Mutations in a minibinder against a polyketide cyclase

The target was a polyketide cyclase from Gammaproteobacteria, with this sequence: MSHASGSQTRTFTLPAPCARVFPYFTAEGERQWAPGWAPEMLSGDRKRGSAFRTRAPDGRVTTWIVSAYEPATHRVSYARLAEGSNIGLVDVRCEPADAGRSRISVSYTLTALGSEGDAYVRAFLDDAAYTAYIDEWRQQLTAALAREPR

The starting design was a minibinder of 74 residues: DESEEELASEFFIISEEDFELFREYVKEQGLEKQTKYFKVDDFYNVILRGARNIKKVREFFEEEGIEVQYIDPR

In silico complex, binder last:
């Protein structure tokens, strides 16, 4: 019996240039906009190989490693293991859009580690749910940008 | 500019049976505008907004003995 797995990608626009937006997608940078995000750095900070962990409200630990960090092209990627649940990849890319805006692409690829992870993976990768999660990101990032105008 | 408290969000999945209790609680507390949900298979995916609402709902789950599985926001 196979475990749930798949990928989702959504793109959205933010009202700021890539150089301003991209730092928000590092482990430390997400503190500025992602509610409840409290990474504990285990080594490094933003470069490839940096590692950290996060904890969900139910105590589930996710351990992360930066698999790519390319600030010149505004890309960052992570591998992550949510203990007892799922393993996956996260890729964030920022590209210039018109009028000094940025187009952000966010991709998740997830695989359940067992039956307890199947519901999580199916829930996260459901088309309507993923769209709503990324729209929450867009709103939170837009508010963060408004608080720190440049 | 929306406040950080109003934009706080929490994501969880909840069984069909427990969702009915949660939905009645949402109505009772007037939280309909701060709650989105999607049925997936035999459970519901829920997005809840607002730091005070998140605290109230967590207390409700504890009082009722409802177990949910939280989805990390990132």
């Amino acid at each position: 019996m196979s475990h749930a797995s798949g990928s989702q990608t959504r793109t959205f626009t933010l009202p700021a240039p890539c150089a301003r937006v991209f730092p928000y997608f590092t482990a430390e940078g997400e503190r500025q906009w992602a509610p409840g995000w409290a990474p504990e750095m285990l080594s490094g900070d933003r470069k490839r190989g940096s590692a950290f962990r996060t904890r969900a409200p139910d105590g589930r630990v996710t351990t992360w490693i930066v698999s790519a960090y390319e600030p010149a092209t505004h890309r960052v990627s992570y591998a992550r293991l949510a203990e007892g649940s799922n393993i996956g990849l996260v890729d964030v890319r920022c590209e210039p859009a018109d009028a000094g805006r940025s187009r952000i692409s966010v991709s998740y690829t997830l695989t359940a580690l067992g039956s307890e992870g199947d519901a999580y993976v199916r829930a996260f990768l459901d088309d309507a749910a993923y769209t709503a999660y990324i729209d929450e990101w867009r709103q939170q990032l837009t508010a963060a940008l408004a608080r720190e105008p440049r | 500019d929306e406040s950080e408290e109003e934009l706080a969000s929490e994501f969880f999945i909840i069984s069909e049976e427990d969702f009915e209790l949660f939905r009645e609680y949402v109505k009772e507390q007037g939280l309909e505008k701060q709650t989105k949900y999607f049925k997936v298979d035999d459970f519901y995916n829920v997005i809840l907004r607002g730091a005070r609402n998140i605290k109230k709902v967590r207390e409700f789950f504890e009082e009722e003995g409802i177990e949910v599985q939280y989805i990390d926001p990132r």

All structures and binding effects described here were computed, and would need experiments to confirm them.

The first variant, F38H, was predicted to be neutral. On the binder's second strand, Phe38 had rested against the target's Ala128, Ala129 and Ala132. Histidine kept Ala128 and formed a hydrogen bond to the target's Asp126, while the binder's first helix lost its links to the target's Gln140 and Arg147. The gains and losses may have cancelled, and the starting design was retained.

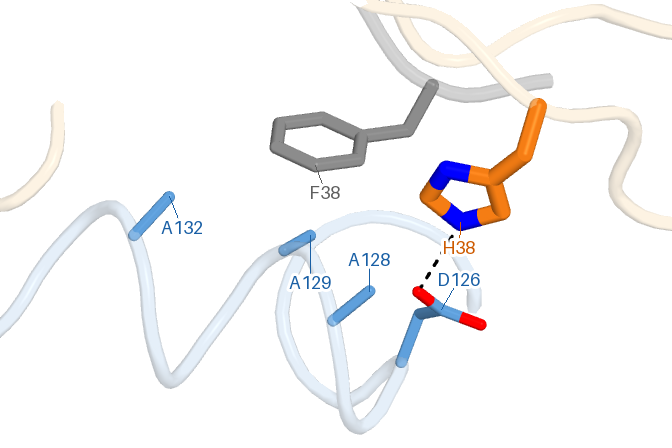
F38H beside target residues Asp126, Ala128, Ala129 and Ala132, with the old side chain in gray, the new one in orange and the target's residues in blue. In every panel, a dashed line is a polar contact in that particular model; the description keeps to bonds found in a majority of the models.

F11K, on the first strand, was predicted to strengthen binding. Phenylalanine had lain against the target's Tyr133 and Glu136, whereas lysine kept only Tyr133 in this model. The binder's Leu7 and Ile13 gained contacts, and its Ala8, Asn45 and Ile47 lost some. A positive charge may suit the neighborhood of the acidic Glu136, but no salt bridge appeared, so the contacts did not clearly explain the gain. This became the best design so far.

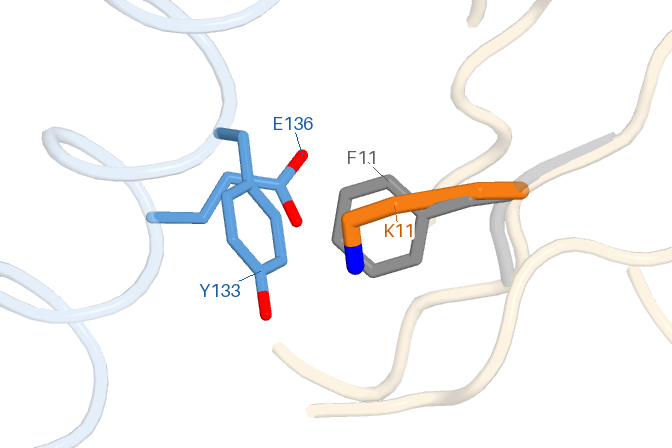
F11K with the target's Tyr133 and Glu136.

The pair I71D and R74W, in the binder's C-terminal loop, was predicted to bind far worse. Ile71 had nestled against the target's Tyr120 and Phe124. Aspartate lost Phe124, although it formed hydrogen bonds to the target's Thr62 and Asn86 and a salt bridge to Arg80. Tryptophan at binder position 74 stayed among the target's Trp37, Trp64 and Trp137, but replaced arginine's salt bridge to Glu30 with a hydrogen bond. Stripping water from a carboxylate beside aromatic rings may have cost more than the new bonds repaid, though neither mutation was tested alone. Both were discarded.

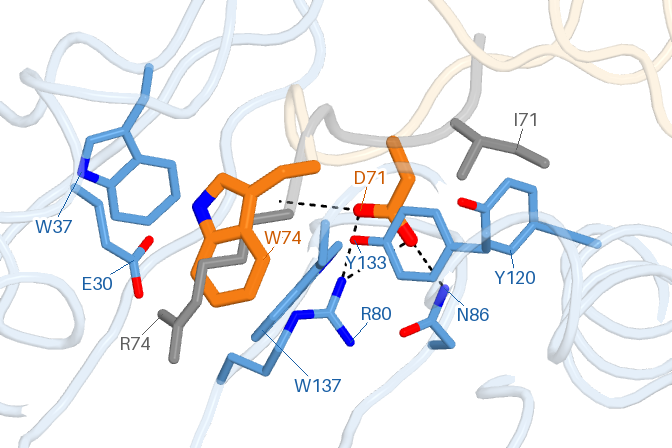
I71D and R74W among the target's Glu30, Trp37, Arg80, Asn86, Tyr120, Tyr133 and Trp137.

N45F, on the third strand, gave a predicted gain. Asparagine had touched the target's Ala123 and hydrogen-bonded to its backbone. Phenylalanine gave up that bond but spread across the target's Ala123, Phe124 and Ala129. This nonpolar patch probably favored a broad ring over a small amide. The mutation joined F11K in the best design so far.

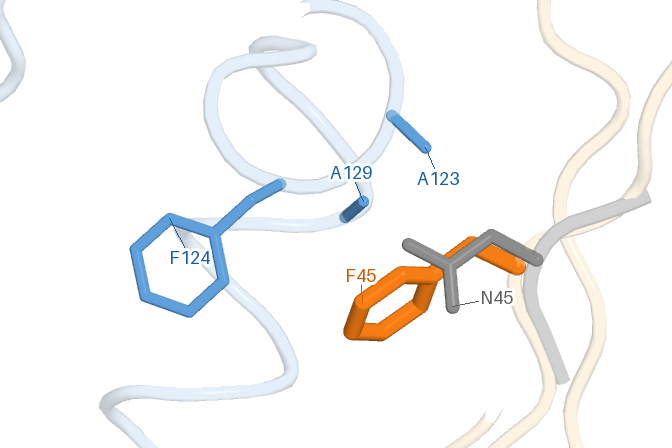
N45F with the target's Ala123, Phe124 and Ala129.

Q69M left predicted binding about the same. In the C-terminal loop, glutamine had only grazed the target's Asp58, Glu116, Ala119 and Tyr120, while methionine settled against Tyr120. That firmer contact apparently added little, and the binder kept Gln69.

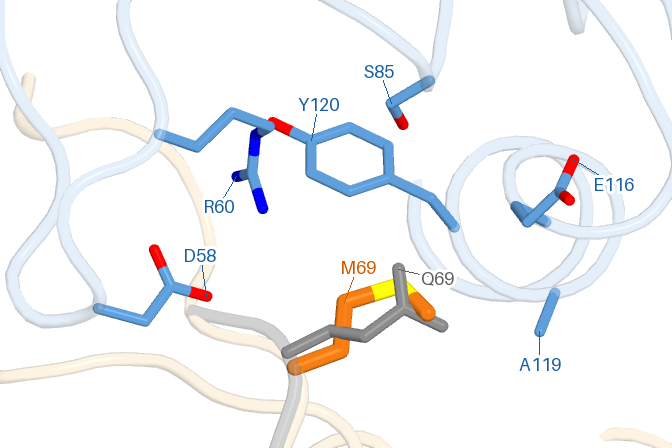
Q69M near the target's Asp58, Glu116, Ala119 and Tyr120.

The variant combining F43H and R74M was expected to be a stronger binder. On the third strand, histidine touched the target's Ala119 just as phenylalanine had. At the binder's C-terminus, methionine lost arginine's salt bridge to the target's Glu30 but stayed against Glu30, Trp37 and Trp137, added Trp64 and Tyr78, and made a backbone hydrogen bond to Tyr108. The binder's Phe45 and Ile71 also reached the target's Tyr133, and the backbone hydrogen bond of binder Asp72 moved there from Tyr120. A flexible, uncharged side chain plausibly suited the aromatic pocket around position 74, but the gain could not be assigned to either mutation alone. Both were carried forward into the best design so far.

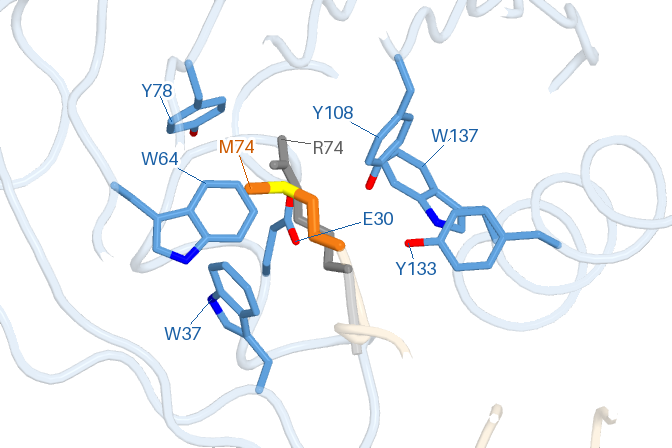
R74M among the target's Glu30, Trp37, Trp64, Tyr78, Tyr108, Tyr133 and Trp137.

F45I was predicted to weaken binding. Isoleucine held on to the target's Ala123 and Ala129 but lost the ring's contacts with Phe124 and Tyr133, and the binder's Ile71 also came away from Tyr133. Hydrophobic character alone seemed insufficient here, probably because the shorter, branched side chain could not span the patch to its aromatic residues. Phe45 stayed.

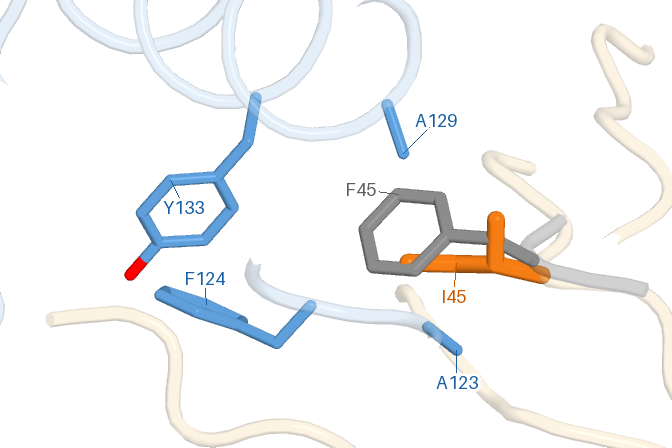
F45I with the target's Ala123, Phe124, Ala129 and Tyr133.

Q69M, now made alongside His43 and Met74, was again predicted to be neutral. Glutamine already lay against the target's Tyr120 in this background, and methionine added Glu116. The binder's Asp72 picked up the target's Trp64, while binder Phe45 slipped off Ala123. The exchange brought no evident advantage and was not adopted.

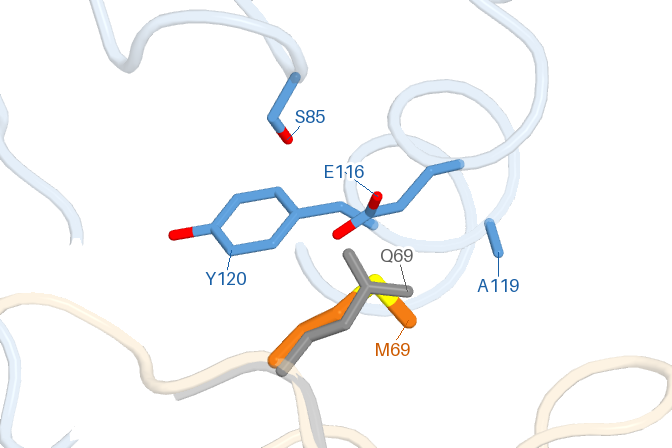
Q69M near the target's Ser85, Glu116, Ala119 and Tyr120.

D72P, in the same loop, produced neither a predicted gain nor a loss. Proline removed aspartate's hydrogen bond to the target's Thr62 and its salt bridge to Arg80, but preserved the backbone bond to Tyr133. Next to it, the binder's Pro73 gained contact with the target's Ala34 and a backbone bond to Trp137. Either these compensated or the aspartate's polar contacts were worth little. Asp72 was retained.

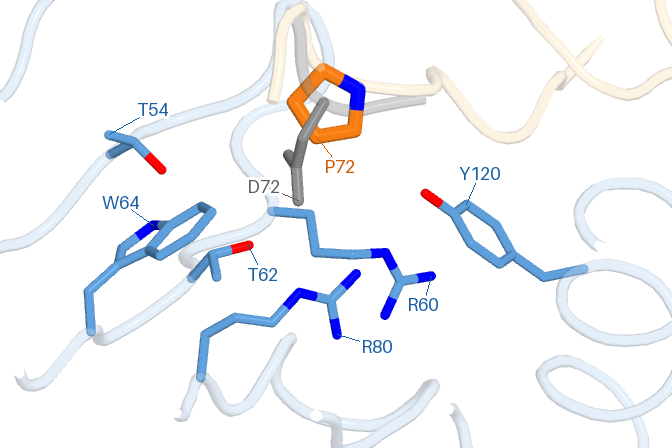
D72P with the target's Thr54, Arg60, Thr62, Trp64, Arg80 and Tyr120.

The I71V variant was predicted to bind about as well as the best design so far. Valine, a carbon shorter, met the same target rings as isoleucine: Tyr120, Phe124 and Tyr133. This loop position appeared to tolerate a slightly smaller nonpolar side chain, but the mutation was not kept.

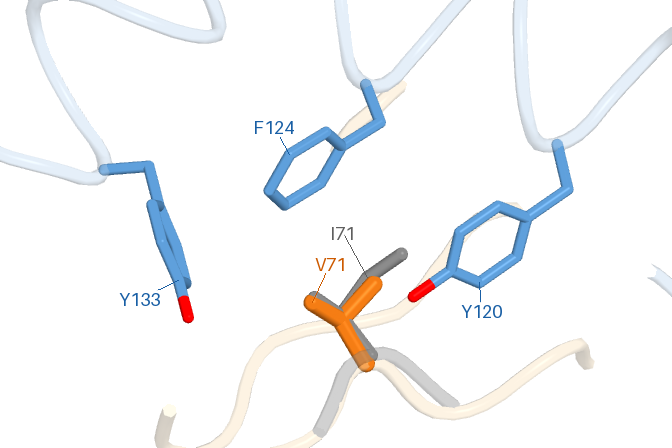
I71V with the target's Tyr120, Phe124 and Tyr133.

S3E, on the first helix, was predicted to be neutral. Neither serine nor glutamate made lasting contact with the target, which probably explained why the added charge made no difference. Ser3 remained.

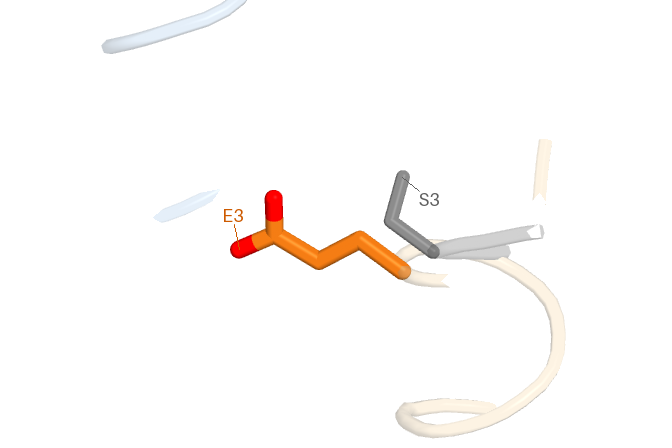
S3E, with no target residue close enough to be drawn.

E64K made no appreciable difference to predicted binding. This position on the binder's third helix did not steadily engage the target with either charge, so the reversal presumably had no partner to act on. It was set aside.

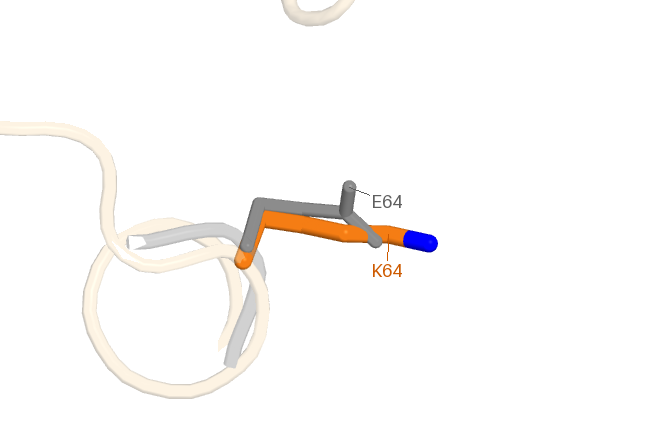
E64K, with no target residue near enough to appear.

With D72E, binding was expected to stay about level. The longer glutamate lost the salt bridge to the target's Arg80, kept the bonds to Thr62 and Tyr133, and added a hydrogen bond to Thr54. The binder's Pro73 again gained the target's Ala34 and Trp137. Together with the proline variant, this suggested that the Arg80 salt bridge was dispensable. The best design so far was unchanged.

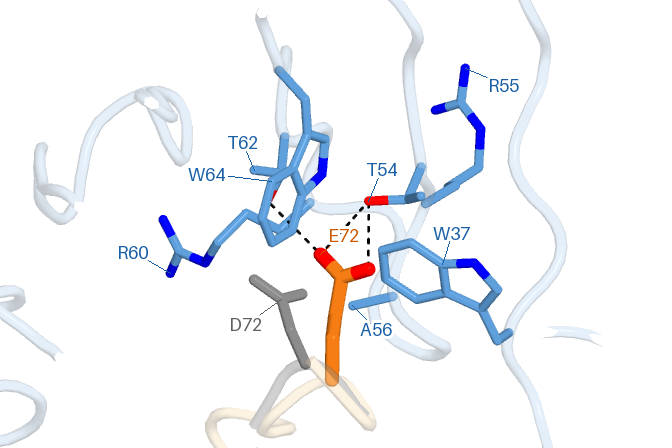
D72E near the target's Trp37, Thr54, Arg60, Thr62 and Trp64.

F45W was predicted to be neutral. Like phenylalanine, tryptophan covered the target's Ala123, Ala129 and Tyr133, but it traded Phe124 for Ala132, which the binder's Ile47 stopped touching. Set beside asparagine and isoleucine, this suggested that the position favored a large aromatic side chain, with no further reward for a second ring. Phenylalanine was kept.

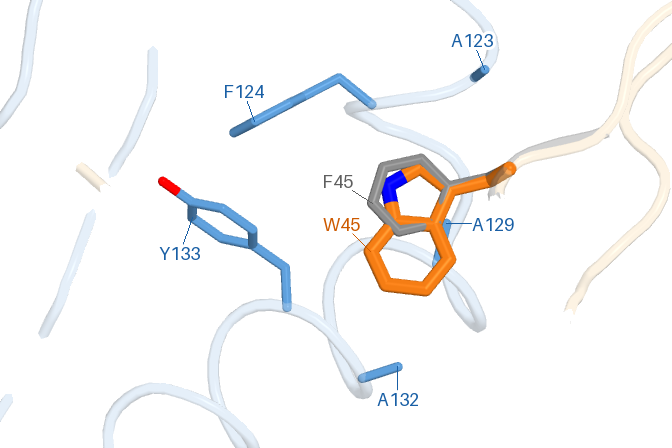
F45W with the target's Ala123, Phe124, Ala129, Ala132 and Tyr133.

Y70H, in the C-terminal loop, was expected to give an equally strong binder. Both rings leaned on the target's Pro57 and Asp58, and the histidine variant added backbone hydrogen bonds to Asp58 and Arg60. Such bonds may merely have replaced bonds to water. Tyr70 stayed in the binder.

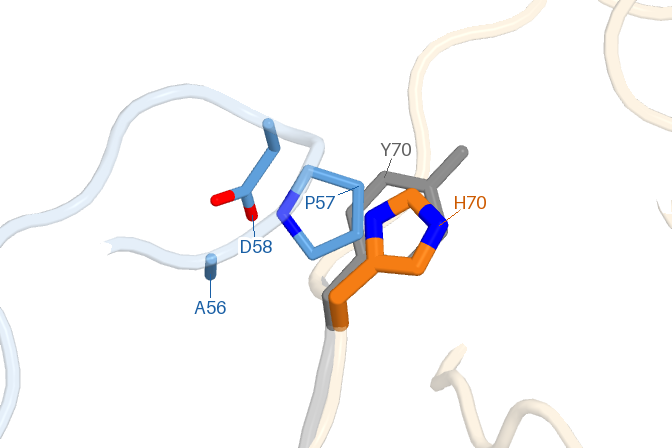
Y70H beside the target's Ala56, Pro57 and Asp58.

S3E and Q69M together were predicted to be neutral, as each had been separately. The binder's Glu3 brushed the target's Ala143, where serine had made no lasting contact. Met69 again added the target's Glu116 to Tyr120, with the same shifts at binder Asp72 and Phe45 as before. Neither mutation was carried forward.

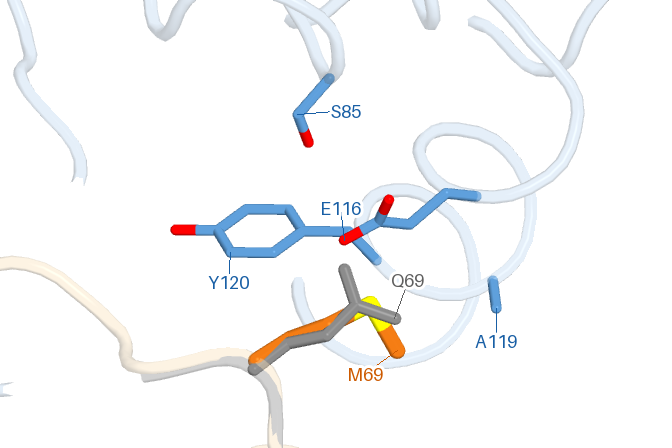
Q69M with the target's Ser85, Glu116, Ala119 and Tyr120.

The combination of A8G and E10N left predicted binding essentially unchanged. In the loop before the first strand, alanine had skimmed the target's Pro35, and glycine made similarly faint contact with Pro35, Gly36 and Pro57. On the strand, Glu10 had only grazed the target's Pro57, whereas asparagine hydrogen-bonded to Glu136. Among other shifts, the binder's Asp41 gained a salt bridge to the target's Arg122, and binder Leu7 lost its backbone bond to Gln140. Contacts seemed to have been redistributed without net benefit, and the pair was dropped.

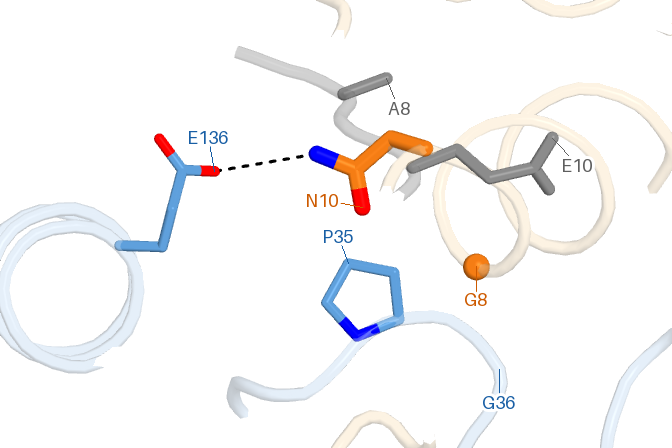
A8G and E10N near the target's Pro35, Gly36 and Glu136, with the old binder laid onto the new pose.

The best design overall carried F11K, F43H, N45F and R74M. It was predicted to bind far better than the starting design, and its interface was modelled with confidence. Its sequence was: DESEEELASEKFIISEEDFELFREYVKEQGLEKQTKYFKVDDHYFVILRGARNIKKVREFFEEEGIEVQYIDPM

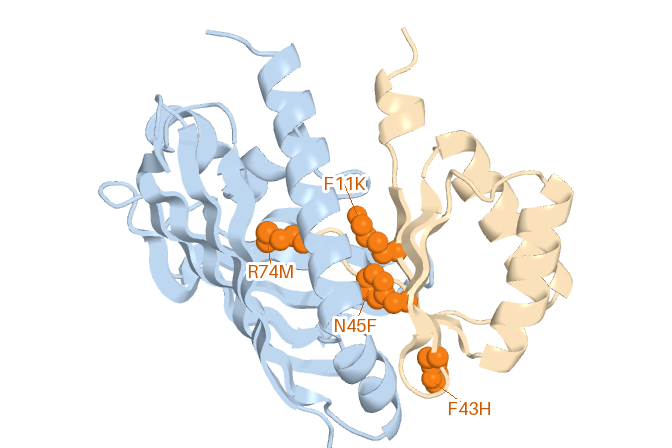
The whole final complex, with the target in pale blue, the binder in pale orange and the side chains that differ from the start as orange spheres.

The predictions favored a binder that met this target's nonpolar surfaces with both its strands and its C-terminal loop. The clearest preference was for a large aromatic residue at binder position 45, phenylalanine or tryptophan, lying over the target's Ala123, Ala129 and Tyr133. Lysine was favored over phenylalanine at position 11, beside the target's Tyr133 and Glu136. In the loop, isoleucine or valine at 71 suited the target's Tyr120, Phe124 and Tyr133. Methionine at 74, tested only together with histidine at 43, was favored in the pocket lined by the target's Trp37, Trp64, Tyr78 and Trp137. The binder's Ile13, Val40 and Ile47 supplied further packing, and its Ser9 and Arg49 made polar bonds to the target helix bearing Glu136, Gln139 and Gln140, though none of these was varied.

Binder positions 3, 8, 10, 38, 64, 69, 70 and 72 tolerated the substitutions tried, and extra hydrogen bonds there brought no predicted gain. The predictions argued against a small polar or branched aliphatic residue at 45, and most strongly against combining aspartate at 71 with tryptophan at 74.